The target was protein GrpE from Helicobacter.

Target sequence: MQAYELFLTLPPNLKQGLSNLFSENDPLAFLAIGTQGKNIEMLWDYTNNALKENKEGAQILVEIFYSLFGYYAKATPYKLDPLEVGQPYNPTKHQRHHSSLNASGNITQVLLRGYLHARNGEVKRQSIIKL

Starting minibinder sequence: MLKMSKPFQRIVESFLRFLDRHQDSNPAVGRLARDYEEPLEAALASGKISRAGLRSFLDQVSNTDFDDDFTEDDLDVLAAAYVAVEVVLDE

Modelled complex:
Amino acid sequence: MQAYELFLTLPPNLKQGLSNLFSENDPLAFLAIGTQGKNIEMLWDYTNNALKENKEGAQILVEIFYSLFGYYAKATPYKLDPLEVGQPYNPTKHQRHHSSLNASGNITQVLLRGYLHARNGEVKRQSIIKL
Amino acid sequence: MLKMSKPFQRIVESFLRFLDRHQDSNPAVGRLARDYEEPLEAALASGKISRAGLRSFLDQVSNTDFDDDFTEDDLDVLAAAYVAVEVVLDE
């Protein structure tokens, strides 16, 4: 149960910021809440903000999101953006992180993968990348 | 046989209501309802469910290609059911 264990390791300021999203300390309750679509969106946004502010522990949030999304993706039509480093920047699916050295070209780093509807292609969240 | 916690029972109840909402209009849900509605109702009545039955259910949900007509609330029910079964099986 990786997401719950990772949540317990979060720095206190990041864990405190999630206290309104996660109201129980029970692993099943945590996972059931964390795999609701609106909470997946809120966690992605919270994680992106932590990355923008370069907060200590932001990478733990990234790992929590991927772990919870893994459950969500198995029972829903949503999937993570399958991008890889070296692929061209696509402004429909990707958002440049402010630390990017280039305005165009190929992806040099993936900071946080976005996700989309697998069948109709609707982008719910853009991947955060460096150019 | 595994004893079902109250949170798990509530997730199963939500899943049964999902089956009822869609079984007549969605063939994949109709197949799930045919195979699992009665066993899940029996499990709620007894408070217990088999580990083999849970594994079979998990495999069927993972291998079912659902249409995109479901609401966000429906998707939340599916995700919660999948997570609950996987957590119980890992105990």
């Amino acid at each position: 149960m990786q997401a719950y264990e990772l949540f317990l390791t979060l720095p206190p300021n990041l864990k405190q910021g999630l206290s309104n999203l996660f109201s129980e300390n029970d692993p099943l309750a945590f996972l059931a809440i964390g795999t609701q679509g609106k909470n997946i969106e809120m966690l992605w946004d919270y994680t992106n903000n932590a990355l923008k502010e370069n907060k200590e522990g932001a990478q733990i949030l990234v790992e929590i999101f991927y772990s919870l999304f893994g459950y969500y993706a198995k029972a829903t039509p949503y999937k993570l953006d399958p991008l890889e480093v070296g692929q061209p920047y696509n402004p429909t699916k990707h958002q440049r992180h402010h630390s990017s050295l280039n305005a165009s070209g190929n992806i040099t780093q993936v900071l946080l993968r976005g996700y989309l509807h697998a069948r109709n292609g609707e982008v719910k969240r853009q991947s955060i990348i460096k150019l | 046989m595994l004893k079902m916690s109250k949170p798990f029972q509530r997730i199963v109840e939500s899943f049964l209501r999902f089956l009822d909402r869609h079984q007549d209009s969605n063939p994949a849900v109709g197949r799930l309802a045919r195979d699992y509605e009665e066993p899940l109702e029996a499990a709620l009545a007894s408070g217990k469910i088999s580990r083999a039955g849970l594994r079979s259910f998990l495999d069927q949900v993972s291998n079912t290609d659902f249409d995109d007509d479901f609401t966000e609330d429906d998707l939340d029910v599916l995700a919660a059911a999948y997570v609950a079964v996987e957590v119980v099986l890992d105990e």

All structures and all effects of mutations on binding were computed rather than measured.

## Mutant 1

Leu78 to Gln replaced a residue in the binder's helix 4 that grazed target Ala75. With this mutation, the binder's predicted hold on the target loosened sharply, and the starting design remained the parent. No reliable complex emerged, perhaps because a polar amide suited this nonpolar spot poorly.

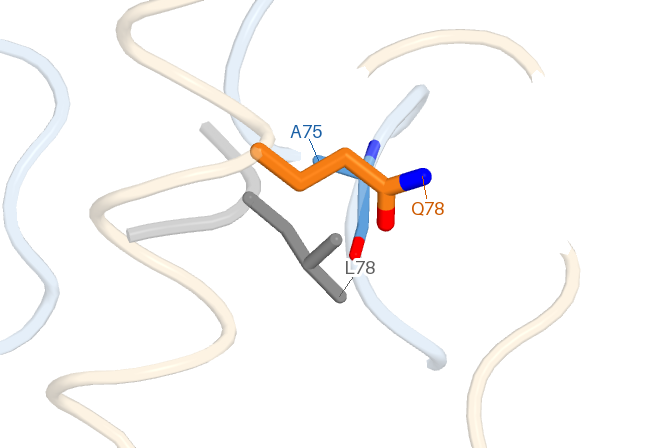
Leu78 to Gln beside target Ala75, with the old side chain gray, the new one orange and target residues blue. The close-ups each come from a single predicted structure, whose polar contacts are dashed; the text counts only contacts that most of the models share.

## Mutant 2

Asp67 to Gly, in a loop, came with Ala80 to Gly and Val87 to Ala in helix 4. The old residues lightly touched target Arg119, Thr35, and Met1 with Leu31, respectively. The variant was predicted to lose much of its affinity and could not be placed reliably. Glycine may have weakened the helix, but no mutation was tested separately.

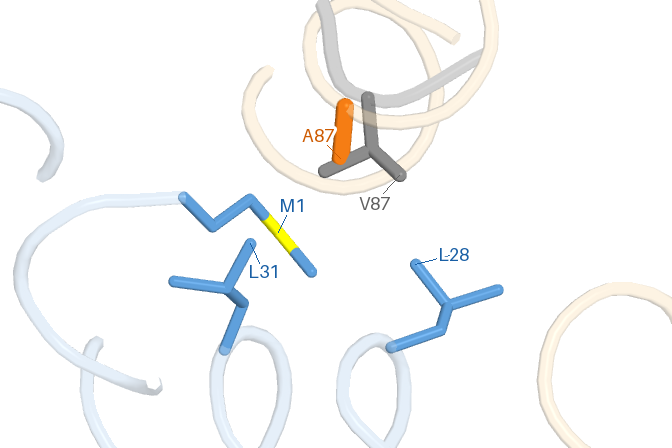
Val87 to Ala near target Met1, Leu28 and Leu31.

## Mutant 3

Asp76 to Leu changed a helix 4 residue that lay against target Gln36 and hydrogen-bonded to the backbone of target Gly37. Recognition was expected to deteriorate severely. No dependable binding mode was found, plausibly because leucine's side chain could not accept that hydrogen bond.

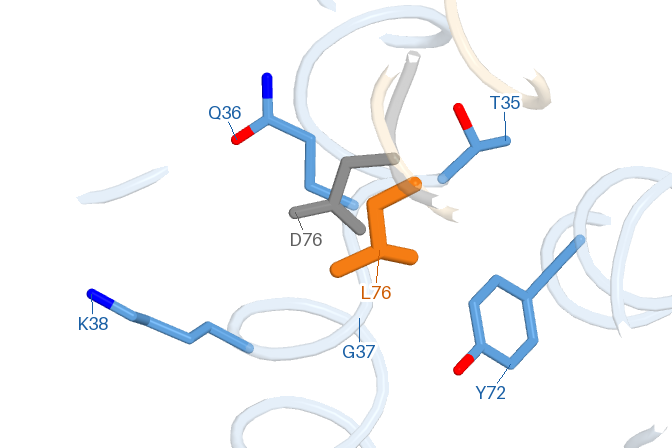
Asp76 to Leu among target Gln36, Gly37 and Lys38.

## Mutant 4

Helix 4 received Glu72 to Pro, Ala79 to Lys and Tyr82 to Glu. Glu72 had hydrogen-bonded to target Tyr78, Ala79 had brushed target Thr35, Tyr72 and Ala75, and Tyr82 had rested on target Tyr71 and Lys74. The modelled hold loosened greatly, leaving the binder's position uncertain. A helical proline, a crowded lysine or the lost aromatic ring could each have contributed.

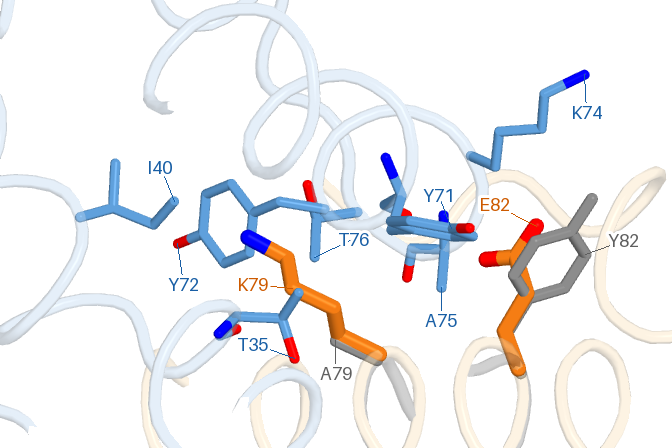
Ala79 to Lys and Tyr82 to Glu, laid onto the parent's pose, near target Thr35, Tyr71, Tyr72 and Lys74.

## Mutant 5

Asp65 to Trp replaced a loop residue salt-bridged to target Arg119. In helix 4, Leu75 to Asn changed a contact with target Thr76 and Pro77, and Val83 to Tyr one with target Leu31 and Tyr71. The variant's computed affinity fell steeply, with no trustworthy complex. Lost charge, added polarity and added bulk were all possible causes.

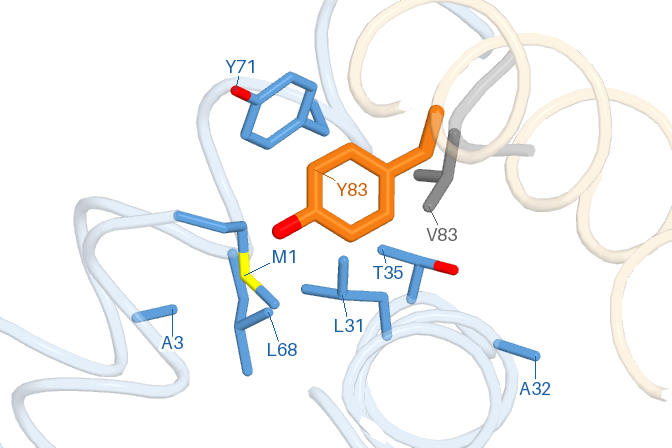
Val83 to Tyr among target Leu31, Ala32, Thr35 and Tyr71.

## Mutant 6

Asp68 to Glu lengthened a loop residue that lay against target Arg119 and formed a salt bridge with it. Recognition was predicted to continue essentially unaltered, and the parent was kept. Glu68 only grazed the arginine, and binder Glu72 lost its hydrogen bond to target Tyr78, suggesting that neither interaction was essential.

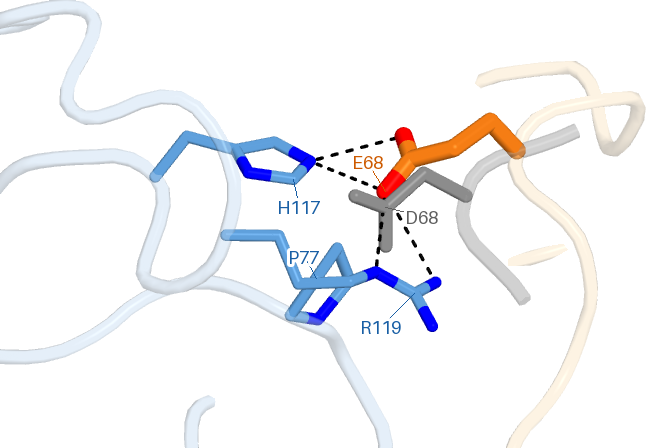
Asp68 to Glu near target Pro77, His117 and Arg119.

## Mutant 7

Ala84 to Thr altered a helix 4 residue seated against target Leu28. With threonine, the predicted hold loosened. The binder could not be positioned with confidence; a branched, partly polar side chain may have fitted poorly where a methyl group had sufficed.

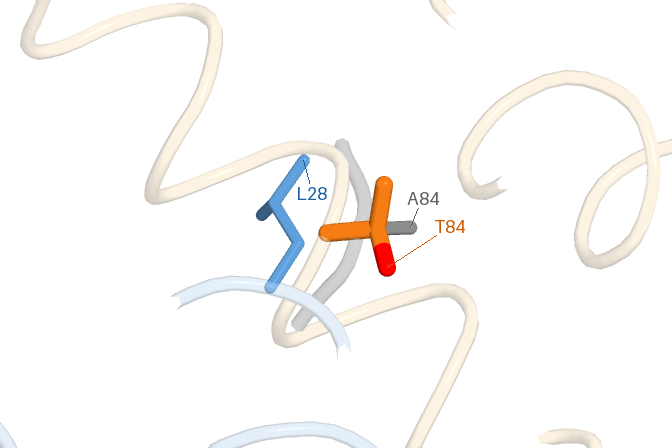
Ala84 to Thr beside target Leu28.

## Mutant 8

Asp67 to Pro changed a loop residue that just reached target Arg119. The variant was predicted to keep about the parent's affinity and was not adopted. Proline made the same light contact, so the charge seemed dispensable. Elsewhere, binder Tyr82 stopped packing against target Tyr71.

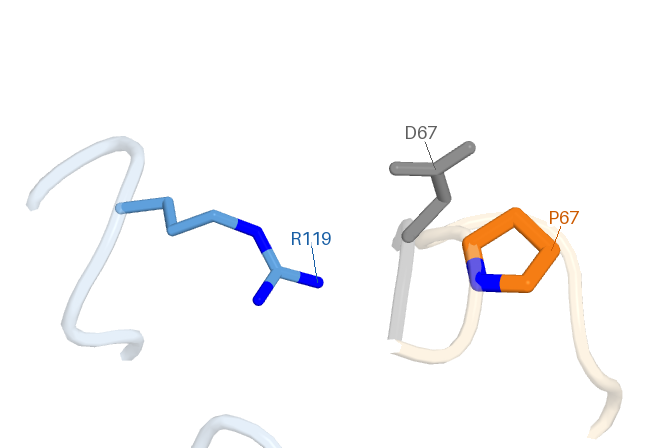
Asp67 to Pro beside target Arg119.

## Mutant 9

Asp68 to Tyr, Glu72 to Ser and Ala84 to Met replaced, respectively, a salt bridge partner of target Arg119, a hydrogen bond partner of target Tyr78 and a neighbor of target Leu28. Computed recognition deteriorated sharply, and no credible complex formed. Crowding at position 84 would fit the threonine result, although the three effects could not be separated.

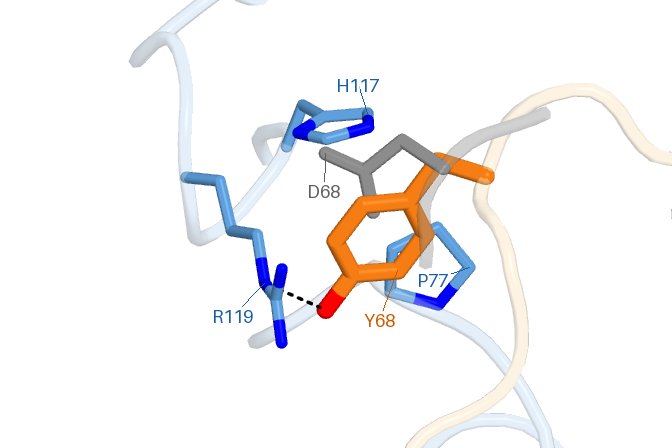
Asp68 to Tyr near target Pro77, His117 and Arg119.

## Mutant 10

Arg34 to Ala shortened a helix 2 residue with no consistent target contact. The modelled hold was about unchanged, and the parent stayed. Alanine likewise made no lasting contact. The hydrogen bond from binder Glu72 to target Tyr78 again disappeared at no evident cost.

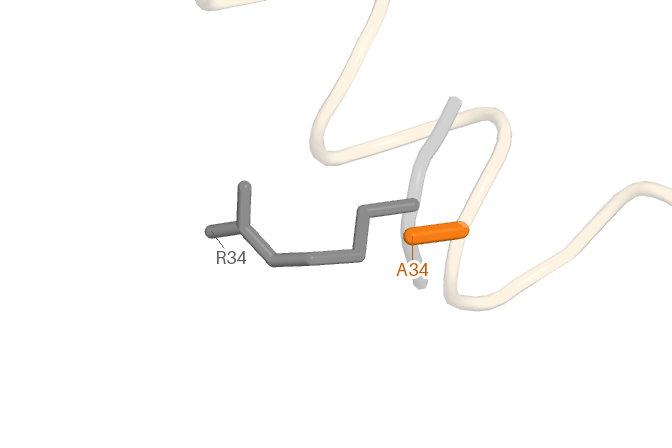
Arg34 to Ala, with no target residue near enough to draw.

## Mutant 11

Ser5 to Lys in a loop and Val61 to Asp in helix 3 accompanied Ala84 to Val. Ser5 had skimmed target Leu28, Val61 had skimmed target Lys74, and Ala84 had pressed against that same leucine. The variant was predicted to lose affinity, and its placement was unreliable. Every mutant enlarging Ala84 had now fared worse, though the new charges might also have mattered here.

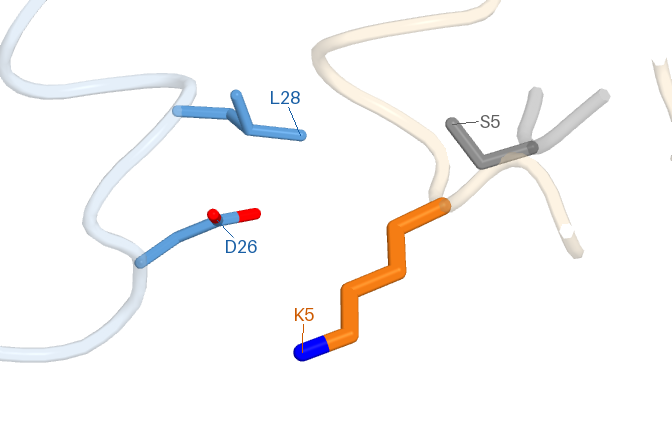
Ser5 to Lys near target Asp26 and Leu28.

## Mutant 12

Ala79 to Val enlarged a helix 4 residue that only brushed target Thr35, Tyr72 and Ala75. Recognition was expected to improve, and this mutant became the parent. Valine packed against target Thr35 and Tyr72, probably filling space that alanine had left empty. Binder Glu72 again lost its bond to target Tyr78.

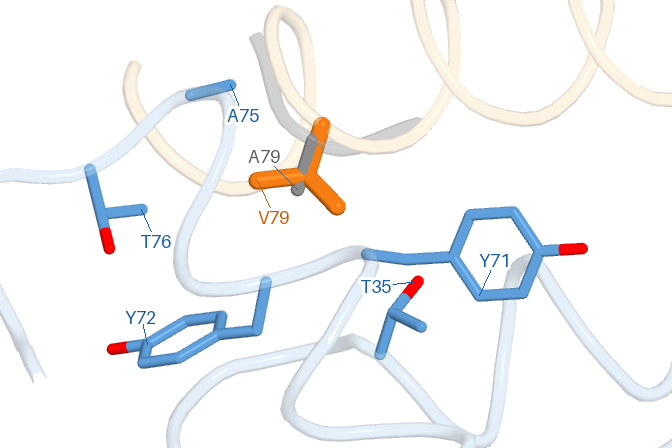
Ala79 to Val among target Thr35, Tyr72 and Ala75.

## Mutant 13

Ser62 to Pro changed a loop residue just after helix 3 that had no regular target contact. With proline, the predicted hold tightened greatly, and the mutation was carried forward. Pro62 merely grazed target Lys74, but binder Phe66 now settled onto target Ala75, Thr76 and Pro77. In this parent, proline's restricted backbone may have favored a useful loop shape.

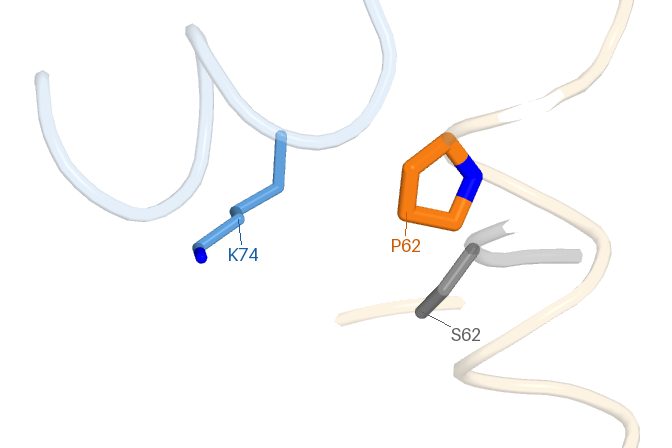
Ser62 to Pro beside target Lys74.

## Mutant 14

Phe8 to Leu in helix 1 joined Leu75 to Phe and Val87 to Phe in helix 4. The old residues lay against target Leu28, Thr76 with Pro77, and Met1, respectively. The variant was predicted to gain affinity and became the parent.

All three positions kept their partners, and Phe87 also reached target Leu28. Binder Ile11 gained packing against target Ala32, as did Pro62 against target Lys74. Binder Asp68 regained its salt bridge to target Arg119, while Phe66 lost its recent contacts. A better nonpolar fit seemed likely, but no single mutation could be credited.

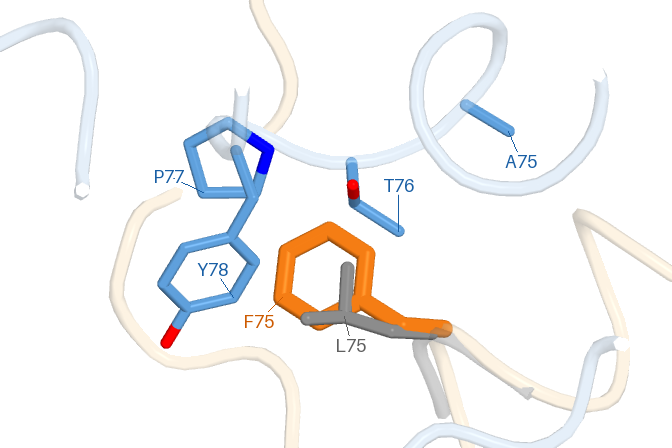
Leu75 to Phe near target Ala75, Thr76, Pro77 and Tyr78.

## Mutant 15

Phe87 to Val removed the ring that lay against target Met1 and Leu28. Recognition was computed to continue much as before, so the parent kept phenylalanine. Valine retained the methionine contact, while binder Pro7 and Ala84 picked up target Leu28. The ring therefore appeared unnecessary for the preceding gain.

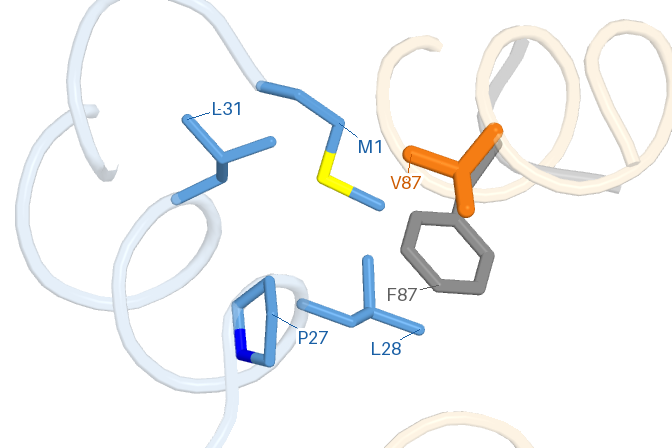
Phe87 to Val near target Met1, Pro27, Leu28 and Leu31.

## Mutant 16

Val61 to Tyr enlarged a helix 3 residue that by now rested on target Ala75. The predicted hold loosened. Tyrosine kept that contact, and binder Pro7 and Phe87 gained target Leu28 and Pro27, respectively. However, binder Ile11 lost its packing with target Ala32, Pro62 its packing with target Lys74, and Asp65 its salt bridge to target Arg119. The bulky ring may have shifted how the binder sat.

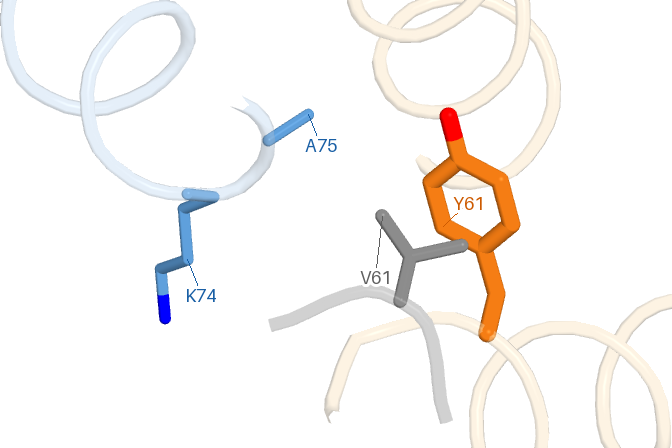
Val61 to Tyr beside target Lys74 and Ala75.

## Mutant 17

Leu8 to Phe, Val79 to Ala and Phe87 to Val restored three starting residues. Leu8 had contacted target Leu28; Val79, target Thr35, Tyr72 and Ala75; and Phe87, target Met1 and Leu28. The variant was expected to lose affinity.

Phe8 still met target Leu28 and Val87 target Met1, but Ala79 only skimmed target Thr35 and Ala75. Binder Phe66 regained its contacts, while Pro7 lost target Asp26 and Ala29, and Ile11 lost target Ala32. The earlier single mutants pointed to position 79 as a likely cause, without excluding position 8.

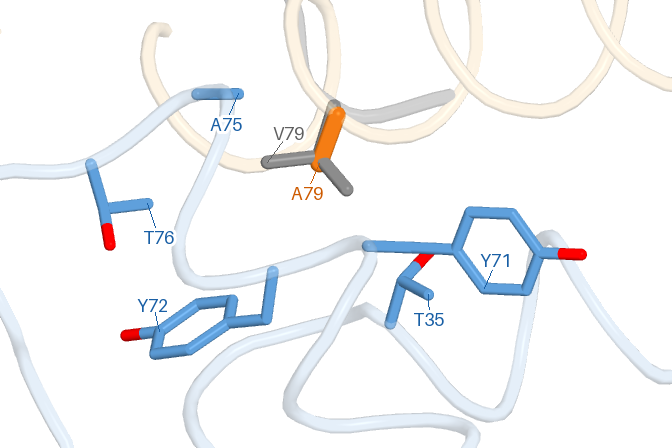
Val79 to Ala among target Thr35, Tyr72 and Ala75.

## Mutant 18

Pro62 to Ser reverted the loop residue that now leaned on target Lys74. Predicted recognition continued about unaltered, and proline stayed in the parent. Serine touched the lysine lightly; binder Ala84 and Phe87 gained target Leu28 and Pro27, respectively, and Ile11 lost target Ala32. Proline's earlier benefit apparently depended on the surrounding sequence, in a way the contacts did not fully explain.

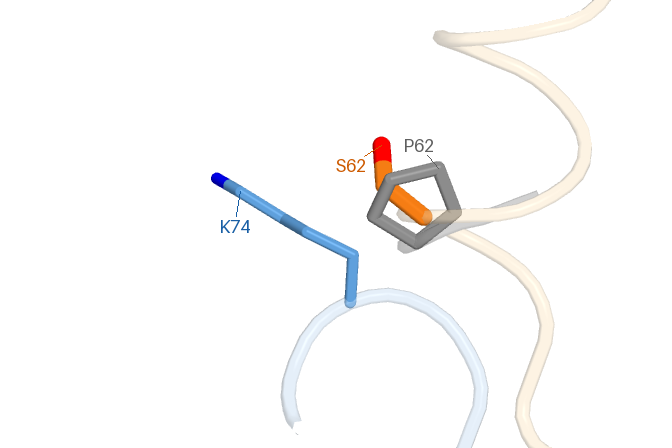
Pro62 to Ser beside target Lys74.

## Mutant 19

Pro62 to Ala replaced the same neighbor of target Lys74. The modelled hold was essentially unchanged, and the parent was retained. Alanine grazed the lysine, the backbone of binder Phe66 hydrogen-bonded to target Arg119, and Phe87 reached target Pro27. Binder Pro7 lost target Asp26, Ile11 lost target Ala32, and Glu86 lost its hydrogen bond to target Tyr71. Again, this parent seemed not to need proline.

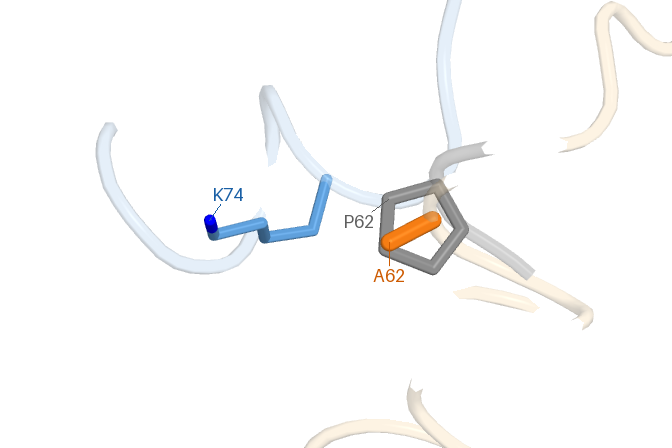
Pro62 to Ala beside target Lys74.

## Final design and target preferences

The best design was mutant 14, which carried Phe8 to Leu, Ser62 to Pro, Leu75 to Phe, Ala79 to Val and Val87 to Phe. It was predicted to bind far better than the starting design, through a confidently modelled interface.

Final sequence: MLKMSKPLQRIVESFLRFLDRHQDSNPAVGRLARDYEEPLEAALASGKISRAGLRSFLDQVPNTDFDDDFTEDDFDVLVAAYVAVEFVLDE

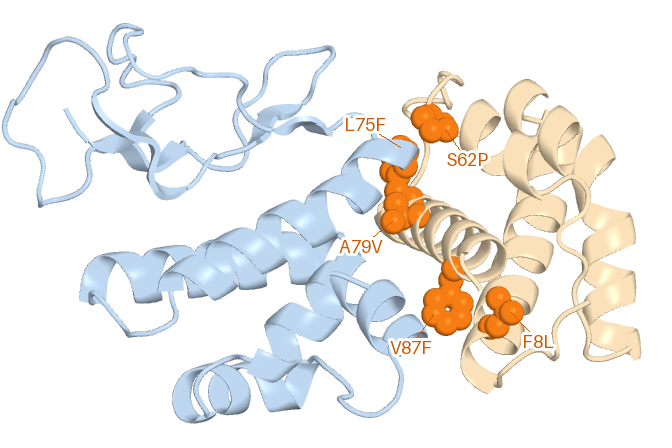
The final complex, with the target pale blue, the binder pale orange and the side chains that differ from the start as orange spheres.

The predictions favored a largely nonpolar face on binder helix 4. The clearest preference was for valine at 79, against target Thr35, Tyr72 and Ala75, and leucine suited position 78 far better than glutamine. Phe75 covered target Thr76 and Pro77, Tyr82 met target Tyr71 and Lys74, and Val83 met target Leu31 and Tyr71, though none of these three was varied alone. Valine or phenylalanine served at 87, and Leu8 and Ile11 of helix 1 added packing around target Leu28.

Among polar contacts, the predictions favored keeping Asp76 for the backbone of target Gly37, and probably an acidic loop residue near target Arg119. Proline at 62 helped greatly in one background, whereas serine or alanine sufficed in the final one. The models disfavored leucine at 76, tyrosine at 61 and side chains larger than alanine at 84. Less certainly, since these came only in combinations, they also disfavored glycine or proline in helix 4 and charges on its nonpolar face.